# Mutating a nanobody against 7,8-dihydro-8-oxoguanine triphosphatase

The target was a 7,8-dihydro-8-oxoguanine triphosphatase from a Parcubacteria group bacterium, an enzyme of a class that breaks down oxidized guanine nucleotides.

Target sequence: MIHGAGVIVVNKKGEVLMQHRDNKPTIFWPDHWCYPGGSTEANEDFELAARRELEEETGYIADTLYPLIEENYKRTDEEIVRRHIFWTIYDNKQEIKCNEGSEMKFLKLEELEGKKFIPGQKQLCHLAVEQAKAKNLQ

Starting nanobody (VHH): QVQLVESGGGLVQAGGSLRLSCAASGFTVEGRASAWYRQAPGKEREWVAAIYKDDSNTKYADSVKGRFTISRDNAKNTVYLQMNSLKPEDTAVYYCYVFSGRSYWGQGTQVTVSA

Computed backbone of the complex, before any changes:
Amino acid sequence: MIHGAGVIVVNKKGEVLMQHRDNKPTIFWPDHWCYPGGSTEANEDFELAARRELEEETGYIADTLYPLIEENYKRTDEEIVRRHIFWTIYDNKQEIKCNEGSEMKFLKLEELEGKKFIPGQKQLCHLAVEQAKAKNLQ
Amino acid sequence: QVQLVESGGGLVQAGGSLRLSCAASGFTVEGRASAWYRQAPGKEREWVAAIYKDDSNTKYADSVKGRFTISRDNAKNTVYLQMNSLKPEDTAVYYCYVFSGRSYWGQGTQVTVSA
């Protein structure tokens, strides 16, 4: 079973950091949007992997990662991925770089409509923004 | 000249303690995700403990919870692993790992726990 980790970065405007994947036939989900993430290394802790992938893809070093969901995800008919998805609040200080994909940008939830997304990720982005709003009220 | 150097390994009786140090040069460990891994002979390397951006944000493998403590001294640019109540099963080469733009690994330090 493959292990994966991802991070939904939410800014104070309620926007989510999304990568536009390259349009190459050799990768999974070409030309789709996704939040930062990737596979764990052998026996790597999920949170360590999430932080590593986030920094590799964006240069961003998160402070606190909050758990969002832990689930088994069927990537292909023959591949099941165990994934842990986290969320975090953008610090408004660090530069966001596009080290992977064709584009890395904050999107409003409304802007997610009409774009191709890796299955299930749009719903998780909405949930992450909901969690971020709840955290700010505390 | 970028490197991580582990020290503090050695031979210890079961129930004993050791403190491993991981000194970094060429980059700063403050605010960087760091971890300890270990590899016993004939086994795959396994994650043991991690410390994240905030020094109080730590995580442990179930096999070492309550016995091991990861910490960081930013002034000395060093990550530590305090290992208490050692068991023969803890015998392994221990590797320091730091992610700072890329993965950095130490050379490893041997810990041997005798019955």

The target's site comprised helical residues Glu47, Leu48, Arg51, Arg52, Glu55 and Glu56, with loop residues Ala42 to Asp45, Ile61 to Thr64, Asp91 and Gln94. Both chains are numbered sequentially, without an antibody scheme.

All structures, and all judgements of whether binding rose, fell or held, were computed rather than measured. Each design mutated the incumbent, the best nanobody so far, and was compared with it.

## 1. Gly101Tyr

Gly101, in the nanobody's CDR3, made a backbone hydrogen bond to target Glu55. For this binder, Gly101Tyr was predicted to hinder binding severely. No reliable pose emerged. The bond may depend on a backbone shape or close approach that glycine allows and tyrosine does not.

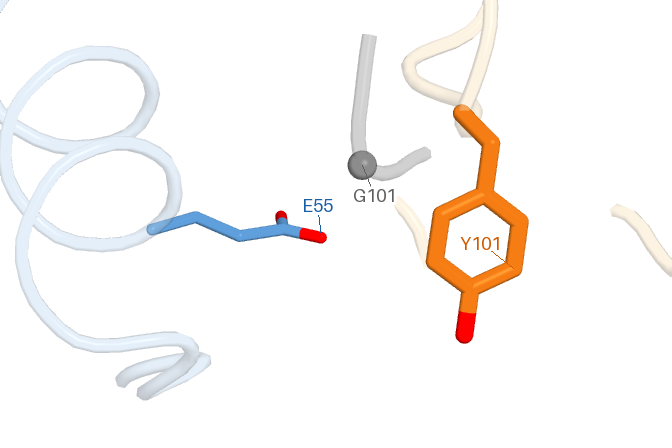
Gly101Tyr overlaid on the earlier pose near Glu55, with the old side chain gray, the new one orange and target residues blue. These views use one predicted model apiece and draw its polar contacts as dashes; some don't hold up in repeat predictions, and the text doesn't count them.

## 2. Ala33Phe

Ala33 in CDR1 only grazed target Leu48. Versus the incumbent, the Ala33Phe variant was probably a much weaker binder. It could not be placed with confidence, perhaps because the rigid ring was too bulky to fit against the helix.

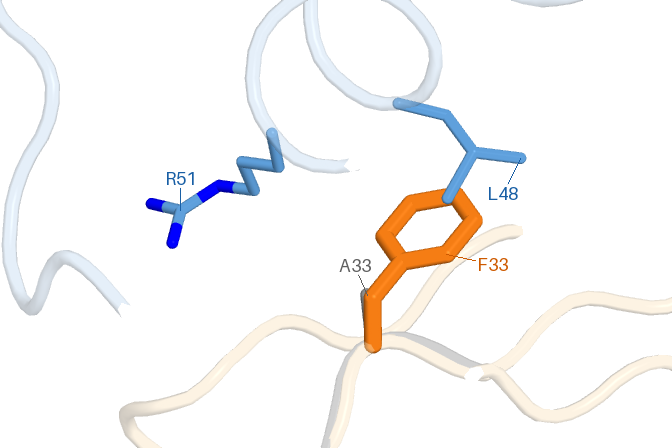
Ala33Phe overlaid on the earlier pose, with target Leu48 and Arg51.

## 3. Tyr52Asn

Tyr52 in CDR2 hydrogen-bonded to target Asp45 and packed against Glu47, Leu48 and Arg51. Judged against the incumbent, the Tyr52Asn variant's modelled hold was far looser. Its pose was uncertain. Asparagine can form hydrogen bonds, but presumably could not replace the ring's broad packing surface.

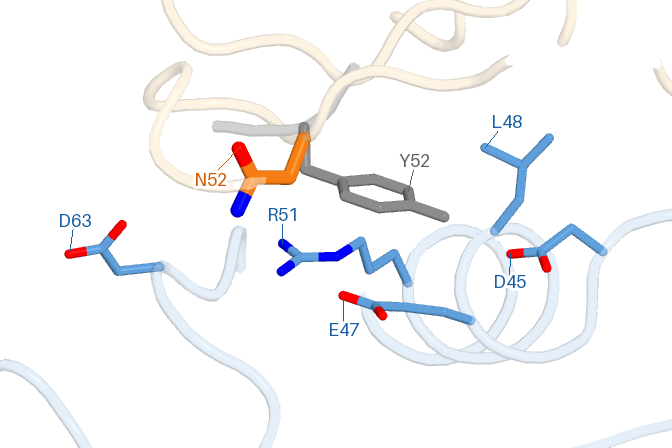
Tyr52Asn overlaid on the earlier pose, with target Asp45, Glu47, Leu48, Arg51 and Asp63.

## 4. Ala35Leu + Asp54Glu

Ala35 in CDR1 brushed target Leu48, while Asp54 in CDR2 sat near the like-charged target Asp63. With Ala35Leu + Asp54Glu introduced, the computed verdict for binding was major impairment. No dependable complex formed in the model. Leucine may have crowded the interface, and glutamate kept the negative charge, but their effects could not be separated.

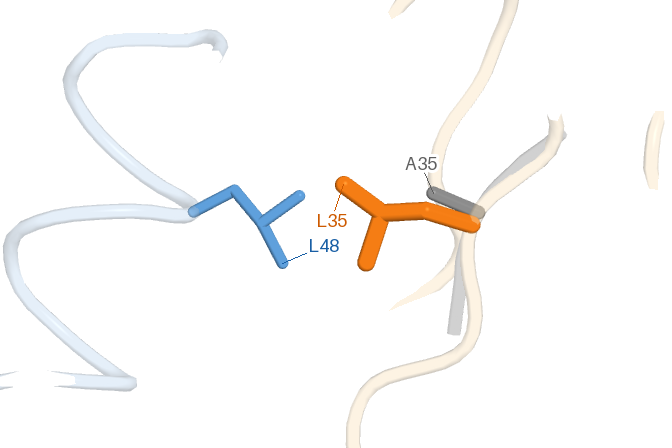
Ala35Leu overlaid on the earlier pose, with target Leu48.

## 5. Arg32Leu + Ser100Tyr

Arg32 in CDR1 formed a salt bridge with target Glu55 and lay against Ile61; Ser100 in CDR3 scarcely reached Glu55. The pair was predicted to hinder binding greatly. The variant had no trustworthy pose. Leucine cannot make the salt bridge, a plausible cause, although the added tyrosine may share the blame.

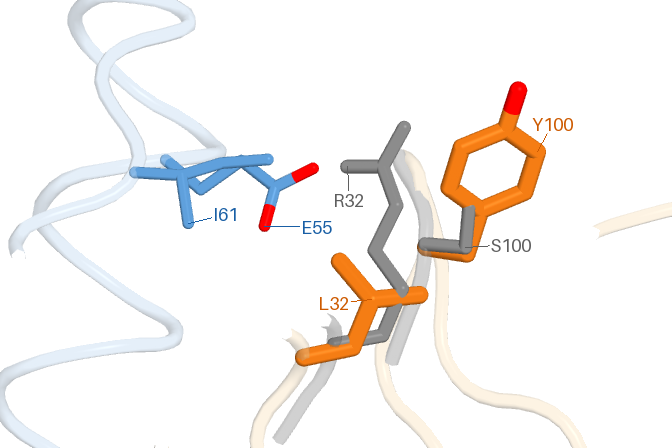
Arg32Leu + Ser100Tyr, with target Glu55 and Ile61.

## 6. Lys59Trp + Phe99Tyr

Lys59 in CDR2 packed and formed a salt bridge with target Asp45, and Phe99 in CDR3 rested on Arg52, Glu55 and Glu56. This variant was probably a far weaker binder than the incumbent. Its position on the target was unresolved. Losing the charge pair, adding tryptophan's bulk or burying a hydroxyl could each have been responsible.

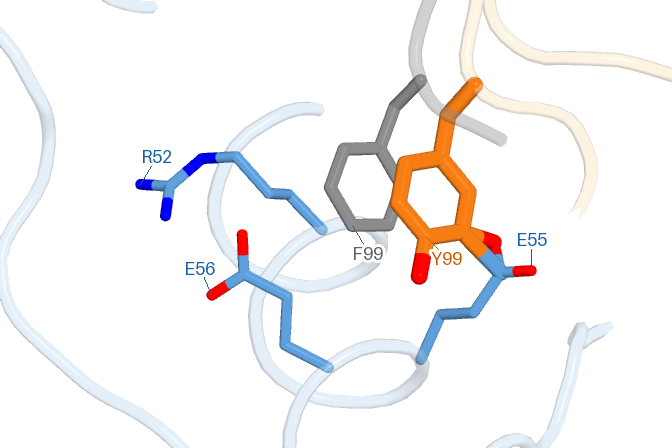
Phe99Tyr, with target Arg52, Glu55 and Glu56.

## 7. Asp54Thr + Phe99Leu

The nanobody's Asp54 faced the negative charge of target Asp63, and its Phe99 covered Arg52, Glu55 and Glu56. The variant's modelled hold was firmer, and it became the incumbent.

Thr54 made two hydrogen bonds with target Asp63, one involving backbone. Leu99 packed against target Arg51 and Arg52, while the nanobody's Lys53 lost its hydrogen bond to the Ile61 backbone. Exchanging repulsion for hydrogen bonding was a likely benefit, though this design isolated neither mutation.

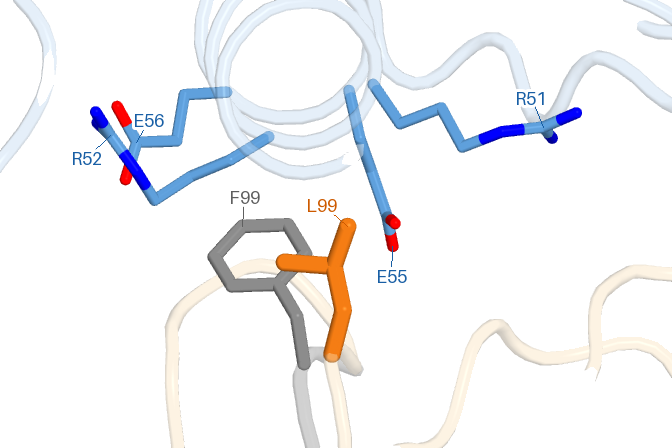
Phe99Leu, with target Arg51, Arg52, Glu55 and Glu56.

## 8. Ala33Ile

In the new incumbent, Ala33 made only glancing contact with target Leu48 and Arg51. With Ala33Ile introduced, the computed verdict was improvement, and the mutation was kept.

Ile33 packed against target Arg51, which Leu99 ceased to do, and the nanobody's framework Trp47 gained contact with Leu48. A medium-sized aliphatic group apparently filled space beside the arginine's hydrocarbon stem that alanine left open and phenylalanine overfilled.

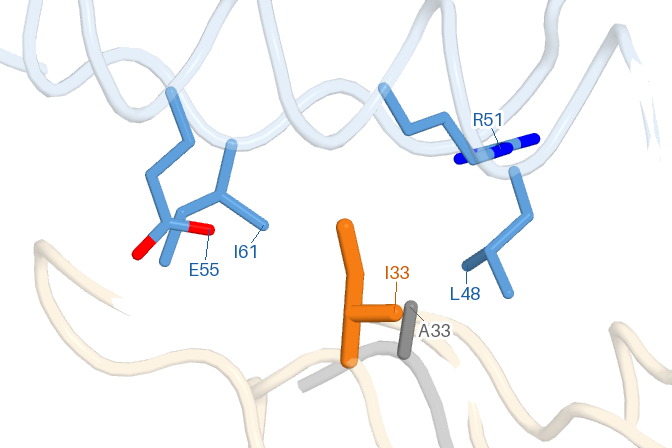
Ala33Ile, with target Leu48, Arg51, Glu55 and Ile61.

## 9. Gly31Ser

Gly31 in CDR1 lay at the fringe of target Ile61. For this binder, Gly31Ser was predicted to be roughly binding-neutral, and it was not adopted. Serine's contact was equally faint, suggesting that its hydroxyl found no partner.

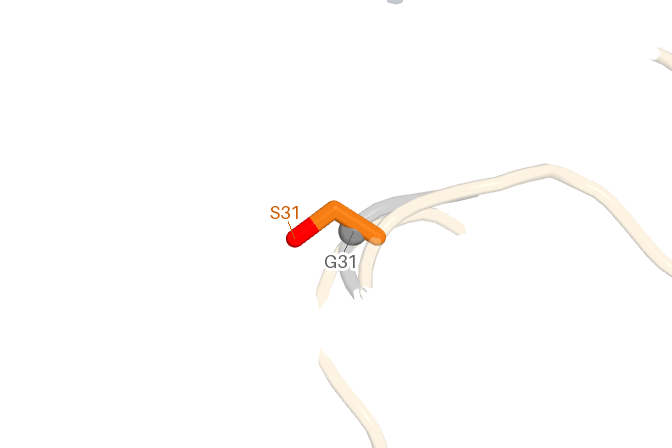
Gly31Ser, with no target residue near enough to draw.

## 10. Tyr52Asp

The nanobody's Tyr52 now leaned on target Glu47 and Arg51. Versus the incumbent, Tyr52Asp probably gave a much weaker binder. No convincing pose was found. Aspartate might have paired with Arg51, but it removed the ring and put negative charge near Glu47, both likely costs.

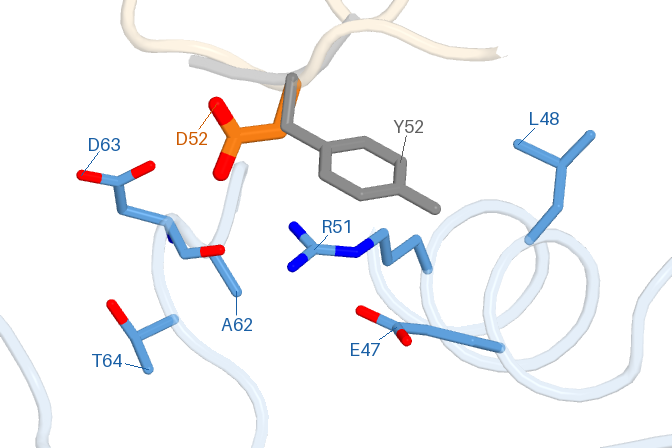
Tyr52Asp overlaid on the earlier pose, with target Glu47, Leu48, Arg51, Ala62, Asp63 and Thr64.

## 11. Ser100Arg

Ser100 in CDR3 had marginal contact with target Glu55. The Ser100Arg variant's modelled hold was firmer than the incumbent's, so it took over. Arg100 also did little more than brush Glu55, leaving the gain unexplained by contacts. Longer-range attraction to the acidic surface was one possibility.

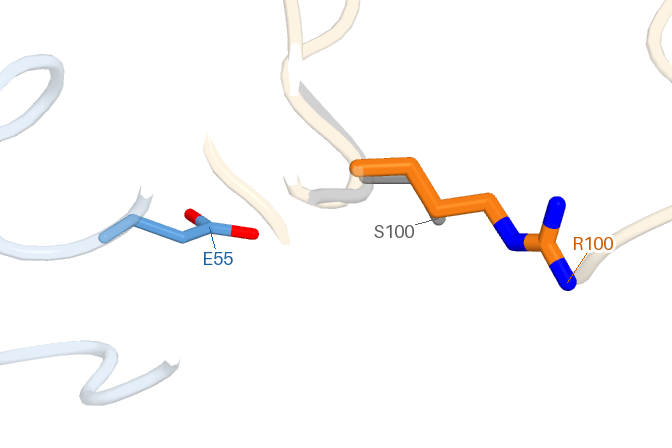
Ser100Arg, with target Glu55.

## 12. Val29Ile

Val29 in CDR1 had no persistent contact with the target. With Val29Ile introduced, the computed verdict was essentially no change, and valine stayed. Ile29 likewise remained off the interface, which probably explained the result. The nanobody's Trp47 lost its contact with target Leu48 at no evident cost.

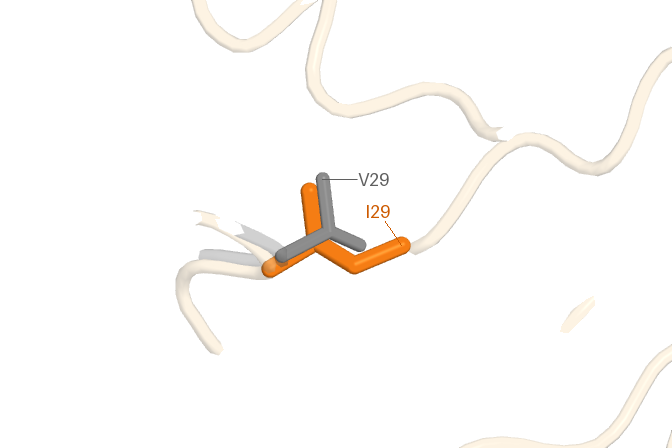
Val29Ile, with no target residue near enough to draw.

## 13. Leu99Phe

The nanobody's Leu99 packed against target Arg52 and Glu55. Leu99Phe, a return to the starting residue, was predicted to help binding and was carried forward.

Phe99 reached target Glu56 as well. Arg32 regained its Glu55 salt bridge and Ile61 contact, and Ile33 gained packing with Leu48. In exchange, the nanobody's Tyr37 and Trp47 came off Leu48, and Thr54 lost its backbone hydrogen bond with Asp63. The broader ring probably covered the helix better, which suggested that Asp54Thr had driven the gain in design 7.

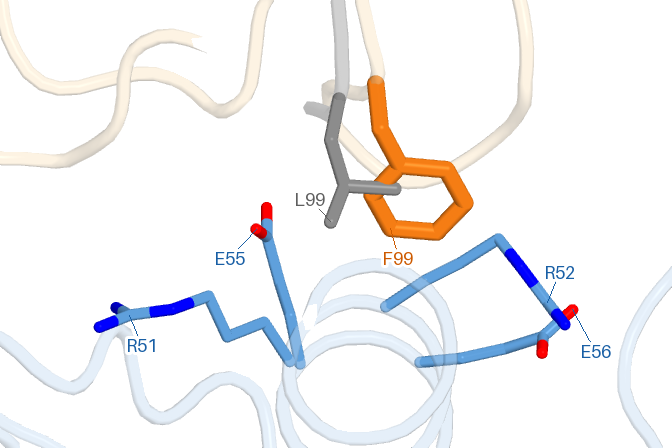
Leu99Phe, with target Arg51, Arg52, Glu55 and Glu56.

## 14. Ile33Arg

Ile33 in CDR1 was by now nestled against target Leu48, Arg51 and Arg52. Versus the incumbent, the Ile33Arg variant was probably a far weaker binder. It lacked a reliable pose. A long, positive side chain beside two target arginines presumably brought both crowding and repulsion.

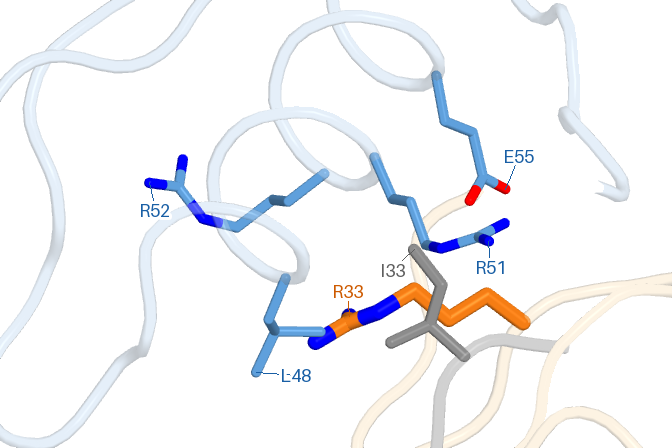
Ile33Arg, with target Leu48, Arg51, Arg52 and Glu55.

## 15. Tyr52Lys

The nanobody's Tyr52 packed against target Glu47, Leu48 and Arg51 and hydrogen-bonded to the Leu48 backbone. The Tyr52Lys variant's modelled hold was much looser, with no settled pose. Since neither charge had been tolerated here, loss of the ring's packing seemed the common cause.

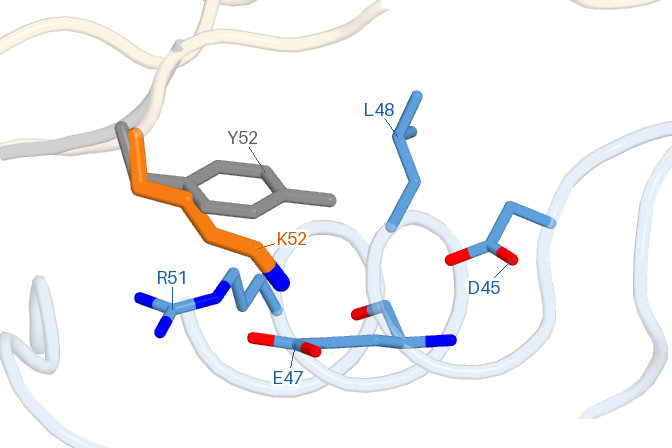
Tyr52Lys overlaid on the earlier pose, with target Asp45, Glu47, Leu48 and Arg51.

## 16. Tyr52His

Tyr52 still spanned target Glu47, Leu48 and Arg51, with its hydrogen bond to the Leu48 backbone. With Tyr52His introduced, the computed verdict was severe impairment. The pose was again doubtful. Histidine is aromatic, but its smaller, more polar ring probably lacked tyrosine's coverage and reach.

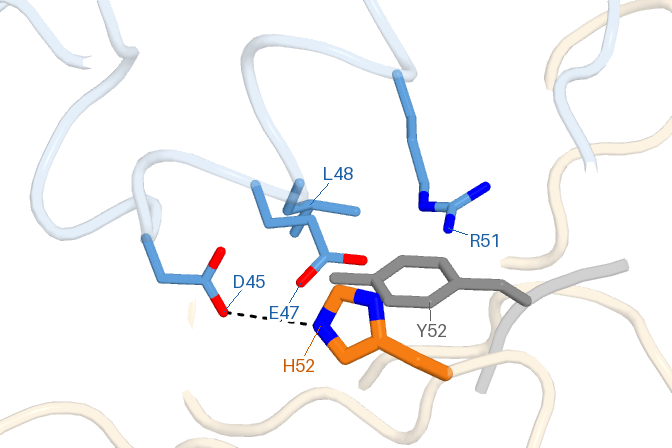
Tyr52His, with target Asp45, Glu47, Leu48 and Arg51.

## The best design and what the target favored

Design 13, carrying Ala33Ile + Asp54Thr + Ser100Arg, was the best overall. Its interface was modelled with confidence, and it was predicted to bind far better than the starting nanobody.

Final sequence: QVQLVESGGGLVQAGGSLRLSCAASGFTVEGRISAWYRQAPGKEREWVAAIYKTDSNTKYADSVKGRFTISRDNAKNTVYLQMNSLKPEDTAVYYCYVFRGRSYWGQGTQVTVSA

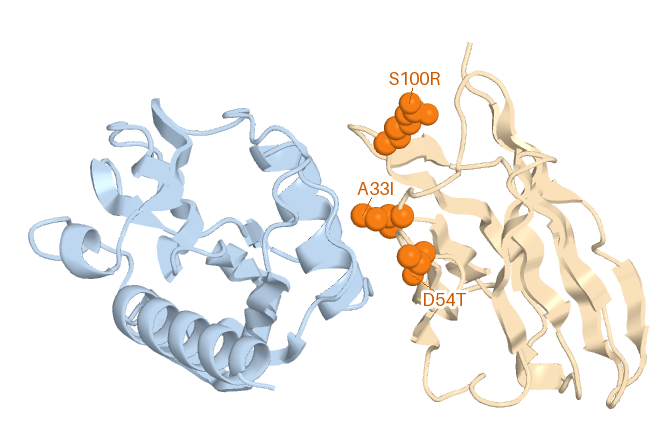
The final complex, with the target pale blue, the nanobody pale orange and side chains differing from the start as orange spheres.

The predictions favored three nanobody side chains packed against the target helix: tyrosine at 52 over Glu47, Leu48 and Arg51; medium-sized aliphatic isoleucine at 33 against Leu48, Arg51 and Arg52; and phenylalanine at 99 across Arg52, Glu55 and Glu56.

Around this core, the favored design met target acids with positive or hydrogen-bonding groups. Arg32 paired with Glu55, Lys53 with Asp91, and Lys59 with Asp45 and Glu47, although none was tested alone. Neutral Thr54 bonded to Asp63, and Gly101 offered its backbone to Glu55. Arginine was preferred at 100 without a clear contact, and framework residues Glu44, Arg45 and Trp47 hydrogen-bonded to target Asn43.

The predictions argued against replacing the nanobody's Tyr52, adding bulk at 101, placing a large ring or positive charge at 33 and, less certainly, keeping an acid at 54. Conservative changes at 29 and 31 made little difference.